# Reshaping an antibody against a conjugal transfer protein

Our starting design was an antibody Fv with no settled position on its target, a TrbM/KikA/MpfK family conjugal transfer protein from Enterobacteriaceae. Every structure and outcome here came from computation, and none was measured at the bench.

The target: PCKTLACMVAKSGGEFGSVGDSDCSGSIADFFNIGKKNKHGFLPKHTADARKEFLRECSGAEQNTAAVSRVISMFGRIRKD

The starting design: VH: EVQLQQSGPVLVKPGASVKISCKASGYTFTDDNMHWVRQSNGKSLEWIGRIDPKDGGTSYKHNFKDKASLTVDKSSSTAYMELHSLTSEDSAVYYCARWFLSYWGQGTTLTVSS VL: QAVVTQESALTTSPGETVTLTCRSSTGASPYLRSTNWVQEKPDHLFTGLIAGTLFRLPGVPARFSGSLIGDKAALTITGAQTEDEAIYFCALLYSDYVVFGGGTKLTVL

Structure prediction before any mutation:
């Protein structure tokens, strides 16, 4: 969870989201693979909540509360095809 | 709890090759790239390259492509850097460092002397 | 190839706020958003402080923070302590390689 948090924070700060940081590609995929859905389809708010809870498993998340909020605001509701 | 333990200091003659080890503990070795960095004369840092322990994929800074060869042994959680055709200009302290340069080994001093 | 520039030396006093900066010669602001900060203390003790420009690594004291200021990445120490006397390197993570700045020697008197 901490590696994923660090990678998503880096992505939130830059224009090169999917570009070039080979340290982070797996961790970024782990974040976007978290998704919630029901019979009617994808659930953006539940997905954001699940992603937030995953990031908060990192002990450093409490020291980076603004960064977690930024990541969830930017990416928490996004359906990755 | 994360530790990167490097092999000891090395003294060699010009033209030799040397292999520096970096044994990782306290995390899953295959989860993170391993970076290699050197520091000459206690001053500037130079990035040498990185290796992905999952598949052995490497990237090198252009000027180190013929100087360094990076490998891993997954079974021992150990990364290796082999340095070739050594000259006195290669005398430096060499470090392994985990992803984002978050955790560093203790350094391996290489002295190339005739 | 990009050159990464840092102040060569800065002096501060205990309790003061000091800001170290890191600039790329290319002006490539996406790479400034992947800036790492590393501390070198005596006897070759290297410790990561900030990753991804903004993320304070676990165990790093709260007085260290990372930010962007204009076209520079910045490391701010709020309430500097004598133990913060060290050399601080920034590193820009490019897609295929990493470039270090020359390091800033911080003296705390």
């Amino acid at each position: 969870p901490c590696k994923t948090l660090a990678c998503m924070v880096a992505k939130s700060g830059g224009e090169f989201g999917s570009v070039g940081d080979s340290d982070c590609s797996g961790s970024i995929a782990d974040f976007f693979n978290i998704g919630k859905k029901n019979k009617h389809g994808f659930l953006p708010k539940h997905t954001a909540d699940a992603r937030k809870e995953f990031l908060r498993e990192c002990s450093g998340a409490e020291q980076n509360t603004a960064a977690v909020s930024r990541v969830i605001s930017m990416f928490g509701r996004i359906r990755k095809d | 709890e994360v530790q990167l333990q490097q092999s000891g200091p090395v003294l060699v003659k010009p033209g030799a090759s040397v292999k520096i080890s970096c044994k990782a503990s306290g995390y899953t070795f295959t989860d993170d790239n391993m970076h290699w960095v050197r520091q000459s004369n206690g001053k500037s840092l130079e990035w040498i390259g990185r290796i992905d322990p999952k598949d052995g994929g490497t990237s090198y800074k252009h000027n180190f492509k013929d100087k360094a060869s990076l490998t891993v042994d997954k079974s021992s959680s150990t990364a290796y850097m082999e340095l070739h055709s050594l000259t006195s200009e290669d005398s430096a302290v060499y470090y392994c460092a985990r992803w984002f340069l978050s955790y560093w080994g203790q350094g391996t001093t290489l002295t190339v002397s005739s | 190839q990009a050159v990464v520039t840092q102040e060569s030396a800065l002096t501060t006093s205990p309790g003061e706020t000091v800001t170290l900066t890191c600039r790329s010669s290319t002006g490539a602001s996406p790479y400034l958003r992947s800036t790492n900060w590393v501390q070198e203390k005596p006897d070759h003790l290297f410790t990561g402080l900030i990753a991804g420009t903004l993320f304070r690594l676990p165990g790093v004291p709260a007085r260290f923070s990372g930010s962007l200021i204009g076209d520079k990445a910045a490391l701010t120490i709020t309430g500097a302590q004598t133990e913060d006397e060290a050399i601080y390197f920034c590193a820009l993570l490019y897609s295929d390689y990493v470039v270090f700045g020359g390091g800033t020697k911080l003296t705390v008197l």

Binder residues carry a VH or VL label, and numbering runs sequentially along each chain.

## VL Arg56Leu

Relative to the start, VL Arg56Leu strengthened the predicted association. In CDR-L2, the leucine lay against target Gln63 while its backbone hydrogen-bonded to target Asn64. A shorter, uncharged side chain perhaps let the loop settle there. The substitution was kept.

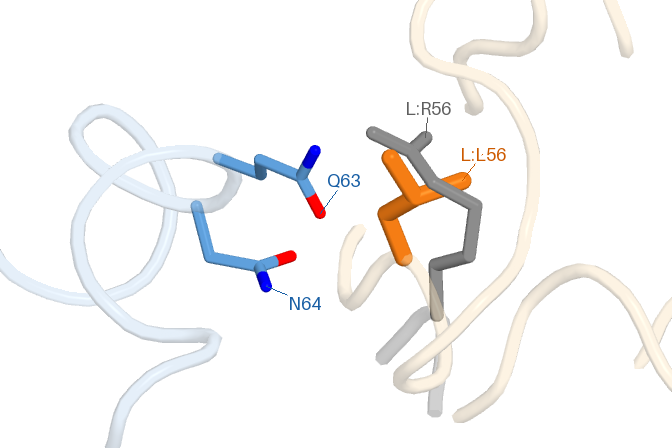
VL Arg56Leu, with the old side chain gray, the new one orange, and target Gln63 and Asn64 blue. Only one of the repeated predictions is pictured each time, with dashes for its possible hydrogen bonds; only those that persist from model to model count as bonds in the text.

## VH Asn33Pro; VL Leu54Phe, Phe55Pro, Leu56Asn

After these substitutions, predicted affinity fell below that of the best design so far. VL Phe55 had covered target Leu5, Ala6, Val9 and Asn64, and now the antibody could not be placed reliably. Losing that ring was one plausible cause.

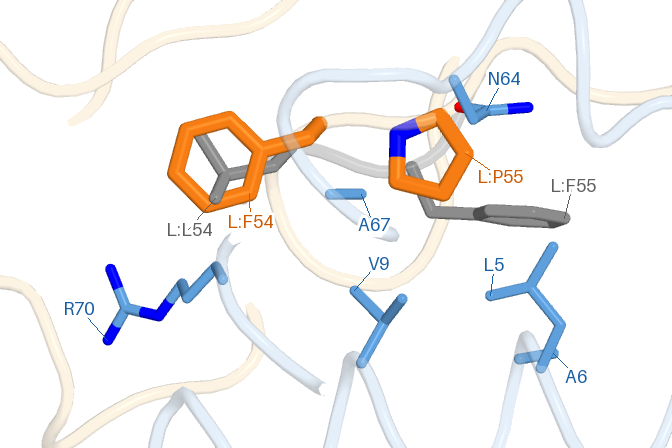
VL Phe55Pro and Leu54Phe, overlaid on the earlier pose near target Leu5, Val9 and Asn64.

## VL Ala51Lys, Leu56Phe, Leu93Lys

This variant's modelled affinity was also lower, with no dependable pose. It replaced the leucine beside target Gln63 and put lysines at a framework site lacking steady contact and a CDR-L3 site grazing target Ser18. The contacts singled out no culprit.

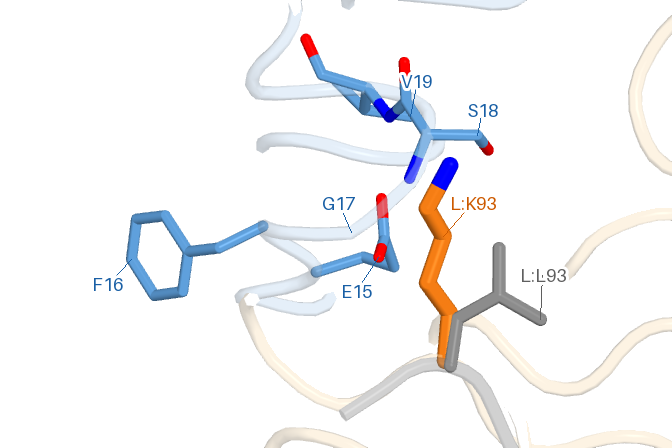
VL Leu93Lys, overlaid on the earlier pose near target Ser18 and Val19.

## VH Asp31Gly; VL Leu56Pro, Leu93Phe, Ser95Asp

Together, these greatly weakened the computed association, leaving the pose unresolved. The backbones of VH Asp31 and VL Leu56 had hydrogen-bonded to target Lys3 and Asn64, respectively. Glycine loosens a backbone and proline constrains it, so either could have disturbed those bonds.

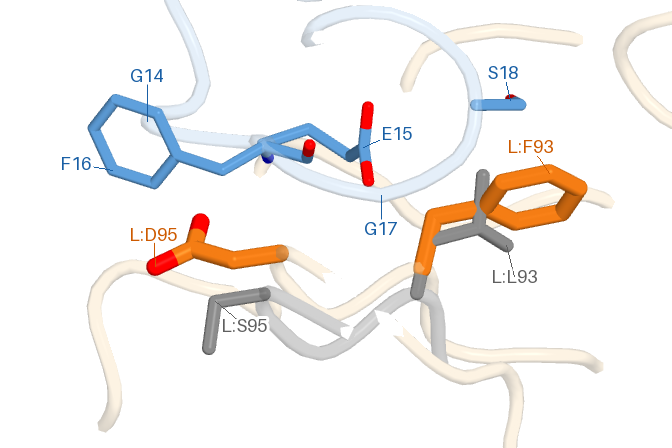
VL Leu93Phe and Ser95Asp, overlaid on the earlier pose near target Gly17 and Ser18.

## VH Asp32Glu, Asn33Gly; VL Phe55Trp

With these changes, the binder lost predicted affinity and any clear placement. The two CDR-H1 residues had only brushed target Lys3 and Asp23, whereas VL Phe55 had been well seated. Tryptophan may have been too large for that seat.

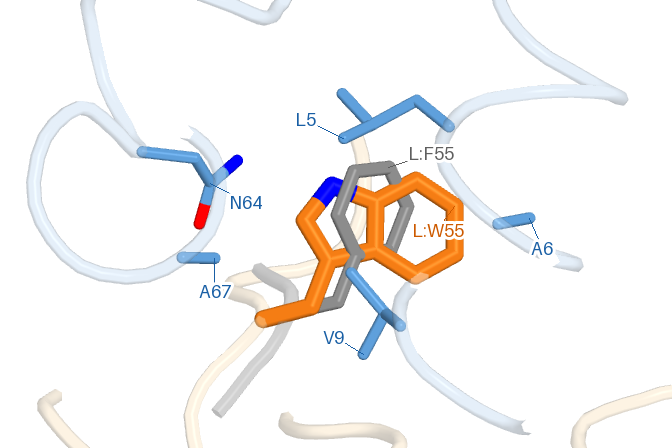
VL Phe55Trp with target Leu5, Ala6, Val9 and Asn64.

## VL Arg33Gln, Ser34Ile, Leu93Trp, Ser95Lys

Here modelled affinity was higher than for the best design so far, as glancing contacts became substantial ones. In CDR-L1, VL Ile34 met target Ala10 and Phe16, and VL Gln33 reached target Gly14 as well as Gly13. In CDR-L3, VL Trp93 covered target Val19, Gly20 and Asp23, while VL Lys95 paired backbones with target Ser18. Framework VH Trp47 also joined in on target Val19. Burying more nonpolar surface probably helped, and all four substitutions went forward.

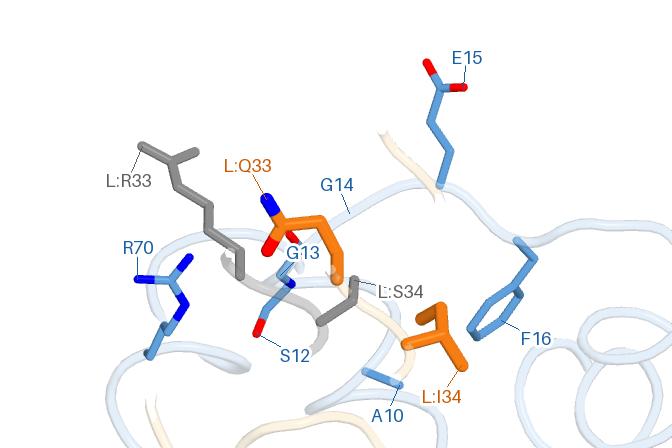
VL Ser34Ile and Arg33Gln with target Ala10, Gly13, Gly14 and Phe16.

## VL Leu54Val, Phe55Tyr, Trp93Val

Relative to that new best, this set sharply weakened the predicted association, and no reliable pose emerged. Valine probably could not span the surface around target Val19 as tryptophan had, though both CDR-L2 changes also altered residues resting on target Val9.

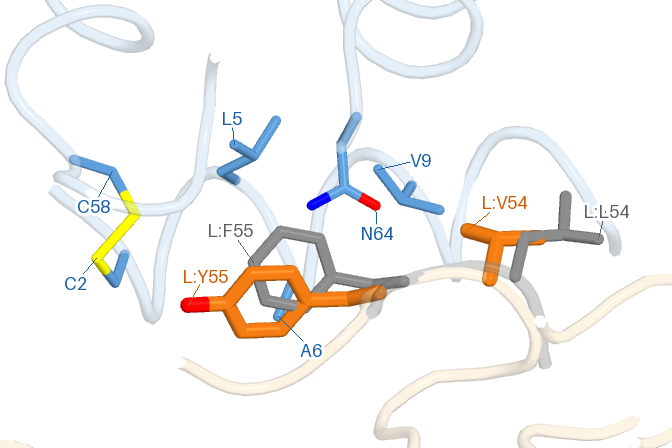
VL Phe55Tyr and Leu54Val, overlaid on the earlier pose near target Leu5, Val9 and Asn64.

## VL Leu54Lys

After VL Leu54Lys, expected affinity stayed about level. Leucine had pressed against target Val9; lysine merely skimmed it and Asn64, while VH Arg50 gained packing against target Ser22. That leucine's contact therefore seemed dispensable, but lysine was not adopted.

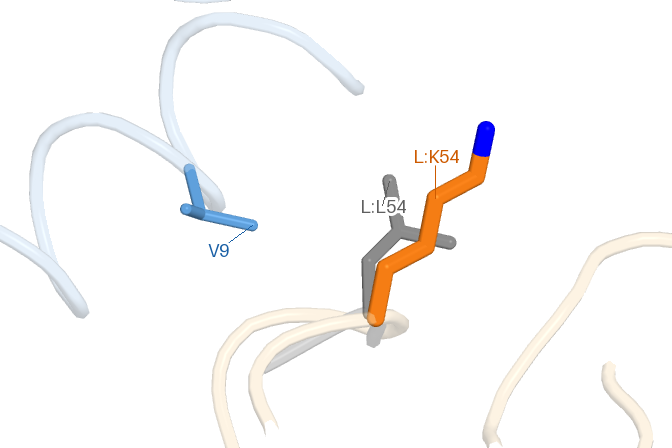
VL Leu54Lys with target Val9.

## VH Trp99Phe

The VH Trp99Phe variant's computed affinity was much the same too. The smaller CDR-H3 ring retained target Lys3 and Ala6 and added Cys2. Elsewhere, a backbone hydrogen bond formed between VL Val60 and target Gln63, and one between VH Phe100 and target Asp23 disappeared. Tryptophan stayed.

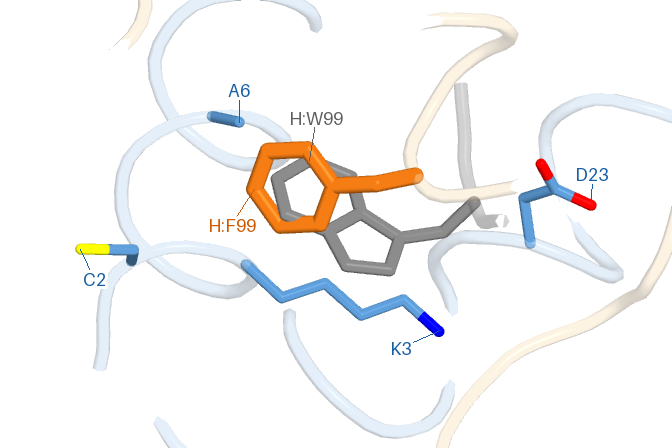
VH Trp99Phe with target Cys2, Lys3 and Ala6.

## VH Asn33Gly; VL Leu56Met

This pair weakened the modelled association. Methionine reproduced leucine's contacts with target Gln63 and Asn64. Glycine, however, gave up asparagine's hydrogen bonds to target Ser22 and Asp23. That was the likelier cost, and a new salt bridge from VH Arg50 to target Asp23 apparently did not repay it.

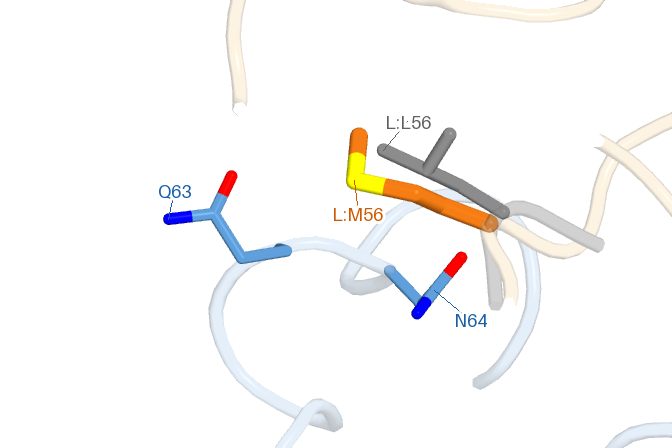
VL Leu56Met with target Gln63 and Asn64.

## VH Arg50His, Trp99Phe; VL Thr35Ala, Tyr97Ser

These substitutions brought a gain in predicted affinity and were kept. In CDR-H2, VH His50 traded arginine's hydrogen bond to target Ser22 for packing against target Val19. VH Phe99 again reached target Cys2, while VL positions 35 and 97 still made little or no contact. Since VH Trp99Phe alone had been neutral, the gain presumably needed its companions, perhaps histidine helping to enclose the valine.

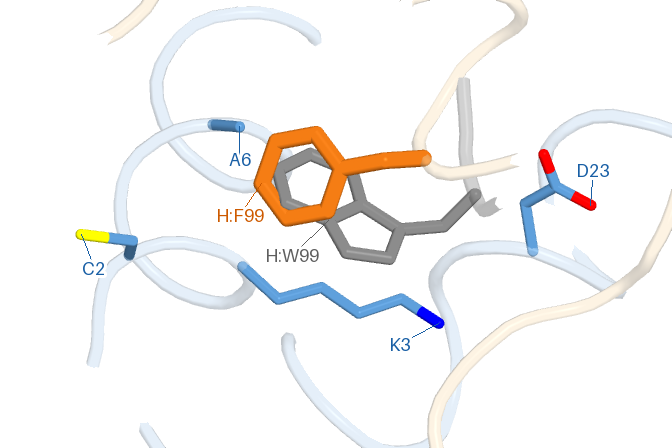
VH Trp99Phe with target Cys2, Lys3, Ala6 and Asp23.

## VL Leu57Ile, Tyr94Thr

This variant's expected affinity was higher again, so it became the best design so far. VL Ile57 newly grazed target Gln63, and VL Thr94, like tyrosine, just brushed target Gly17. Those touches explained little, but a new backbone hydrogen bond between VL Gly59 and target Gln63 suggested a helpful local adjustment.

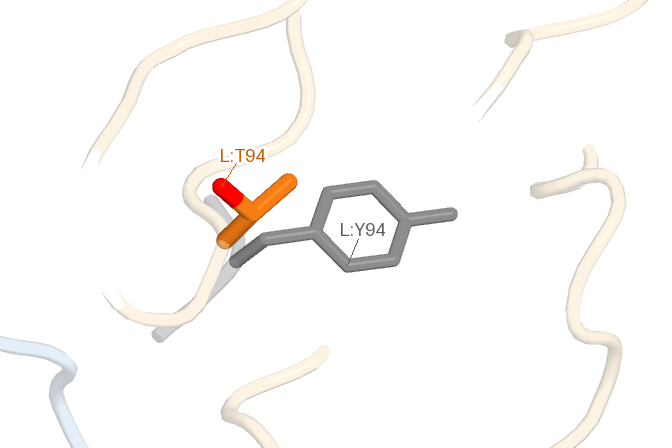
VL Tyr94Thr, with no target residue near enough to draw.

## VH Phe100Met; VL Ile34Val, Trp93Leu, Thr94Gln

This combination weakened the predicted association by a wide margin. VH Met100 held target Cys24 but released Ala6 and Cys7, and VL Val34 left target Ala10 and Phe16 for Val19. VL Leu93 scarcely reached target Asp23, and VH Trp47 and His50 both lost target Val19. The smaller side chains seemed to leave the hydrophobic centre underfilled.

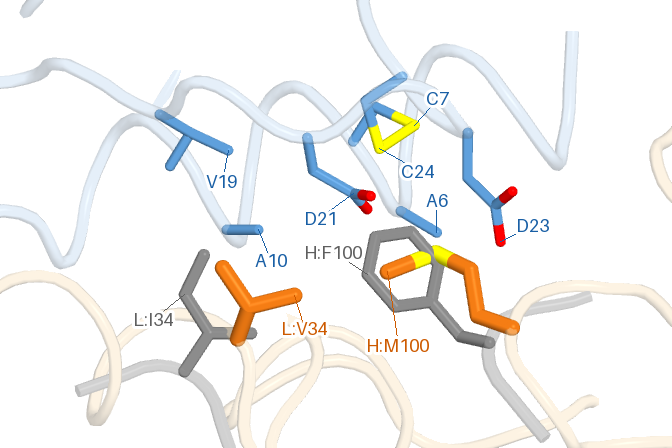
VH Phe100Met and VL Ile34Val with target Ala6, Ala10, Val19 and Cys24.

## VH Phe100Tyr; VL Leu54Ile, Phe55Val

After these changes, computed affinity dropped. VH Tyr100 preserved phenylalanine's contacts, and VL Ile54 added target Ala67. But VL Val55 no longer reached target Val9 or Asn64, and some packing was lost elsewhere. Suspicion again fell on the missing CDR-L2 ring.

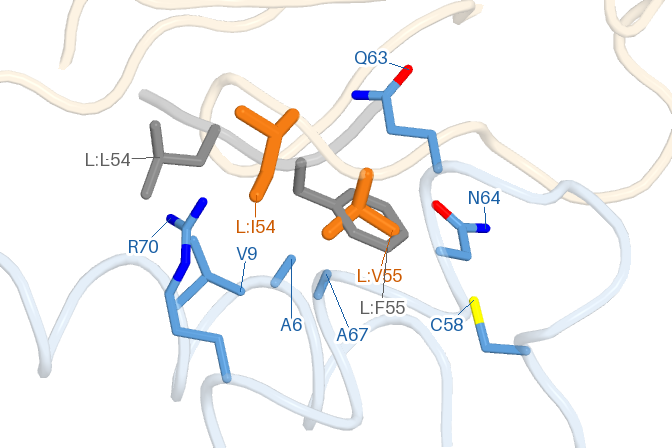
VL Phe55Val and Leu54Ile with target Ala6, Val9, Asn64 and Ala67.

## VH Phe100Met, Leu101Ile; VL Tyr31Ser

Compared with the best design so far, this variant had higher modelled affinity, and it was carried forward. Where tyrosine had only skimmed target Glu15, VL Ser31 nestled against it and made a hydrogen bond. A short hydroxyl side chain suits a carboxylate, and this looked the likeliest benefit: VH Met100 kept target Ala6 and Cys24 but lost Cys7, and VH position 101 still made no steady contact.

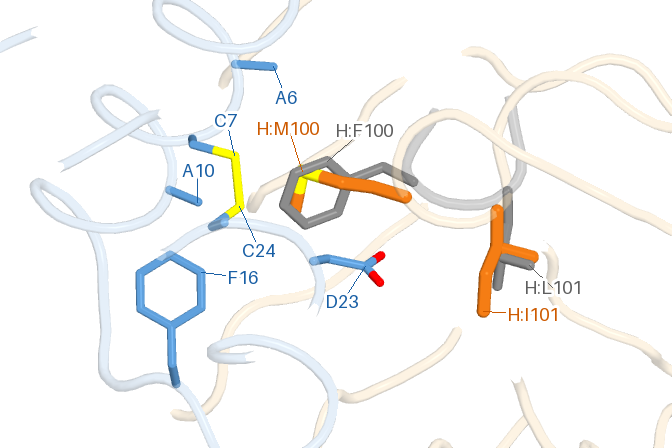
VH Phe100Met and Leu101Ile with target Ala6, Cys7 and Cys24.

## VH His35Leu; VL Leu54Tyr, Phe55Ser, Leu56Ser

These substitutions severely weakened the predicted association and left no trustworthy pose. Leucine could not supply the hydrogen bond from VH His35 to target Asp23, and the serines removed bulk that had rested on target Leu5, Val9 and Gln63. Either loss could have mattered.

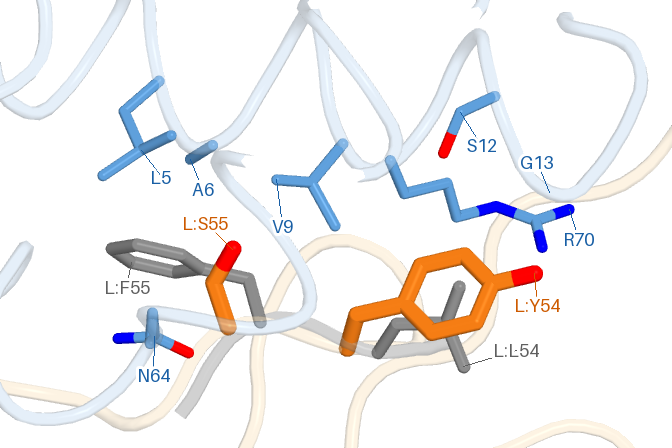
VL Phe55Ser and Leu54Tyr, overlaid on the earlier pose near target Val9, Asn64 and Arg70.

## What this target wanted

The best design overall was the one completed by VH Phe100Met, VH Leu101Ile and VL Tyr31Ser. It had a well-defined modelled interface and was predicted to bind far better than the start.

Its sequence: VH: EVQLQQSGPVLVKPGASVKISCKASGYTFTDDNMHWVRQSNGKSLEWIGHIDPKDGGTSYKHNFKDKASLTVDKSSSTAYMELHSLTSEDSAVYYCARFMISYWGQGTTLTVSS VL: QAVVTQESALTTSPGETVTLTCRSSTGASPSLQIANWVQEKPDHLFTGLIAGTLFLIPGVPARFSGSLIGDKAALTITGAQTEDEAIYFCALWTKDSVVFGGGTKLTVL

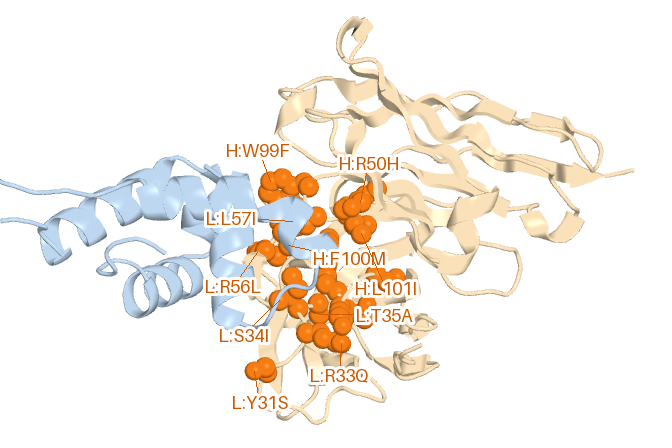
The final complex, with the target pale blue, the binder pale orange and side chains that differ from the start as orange spheres.

So what should we take away? First, the predictions favored well-fitted hydrophobic side chains: VL Phe55 on the target helix at Leu5, Ala6 and Val9, VL Ile34 on target Ala10 and Phe16, and VL Trp93, with the rings of VH Trp47 and His50, around target Val19. Near target Ala6, VH position 99 accepted tryptophan or phenylalanine, and VH position 100 phenylalanine or, in the right company, methionine.

Second, they favored hydrogen-bonding partners for the target's acids: VH Asn33 and His35 for Asp23, and VL Ser31 for Glu15. Backbones contributed too, with VL Lys95 bonding to target Ser18 and VL Leu56 to target Asn64. That leucine, preferred over arginine, gave the only gain traced to a single substitution.

Finally, the predictions argued against shrinking VL Trp93, stripping the polar side chains around target Asp23, or replacing VL Phe55, even with another aromatic. Each warning came from variants carrying several substitutions, but every variant that changed that phenylalanine fared worse.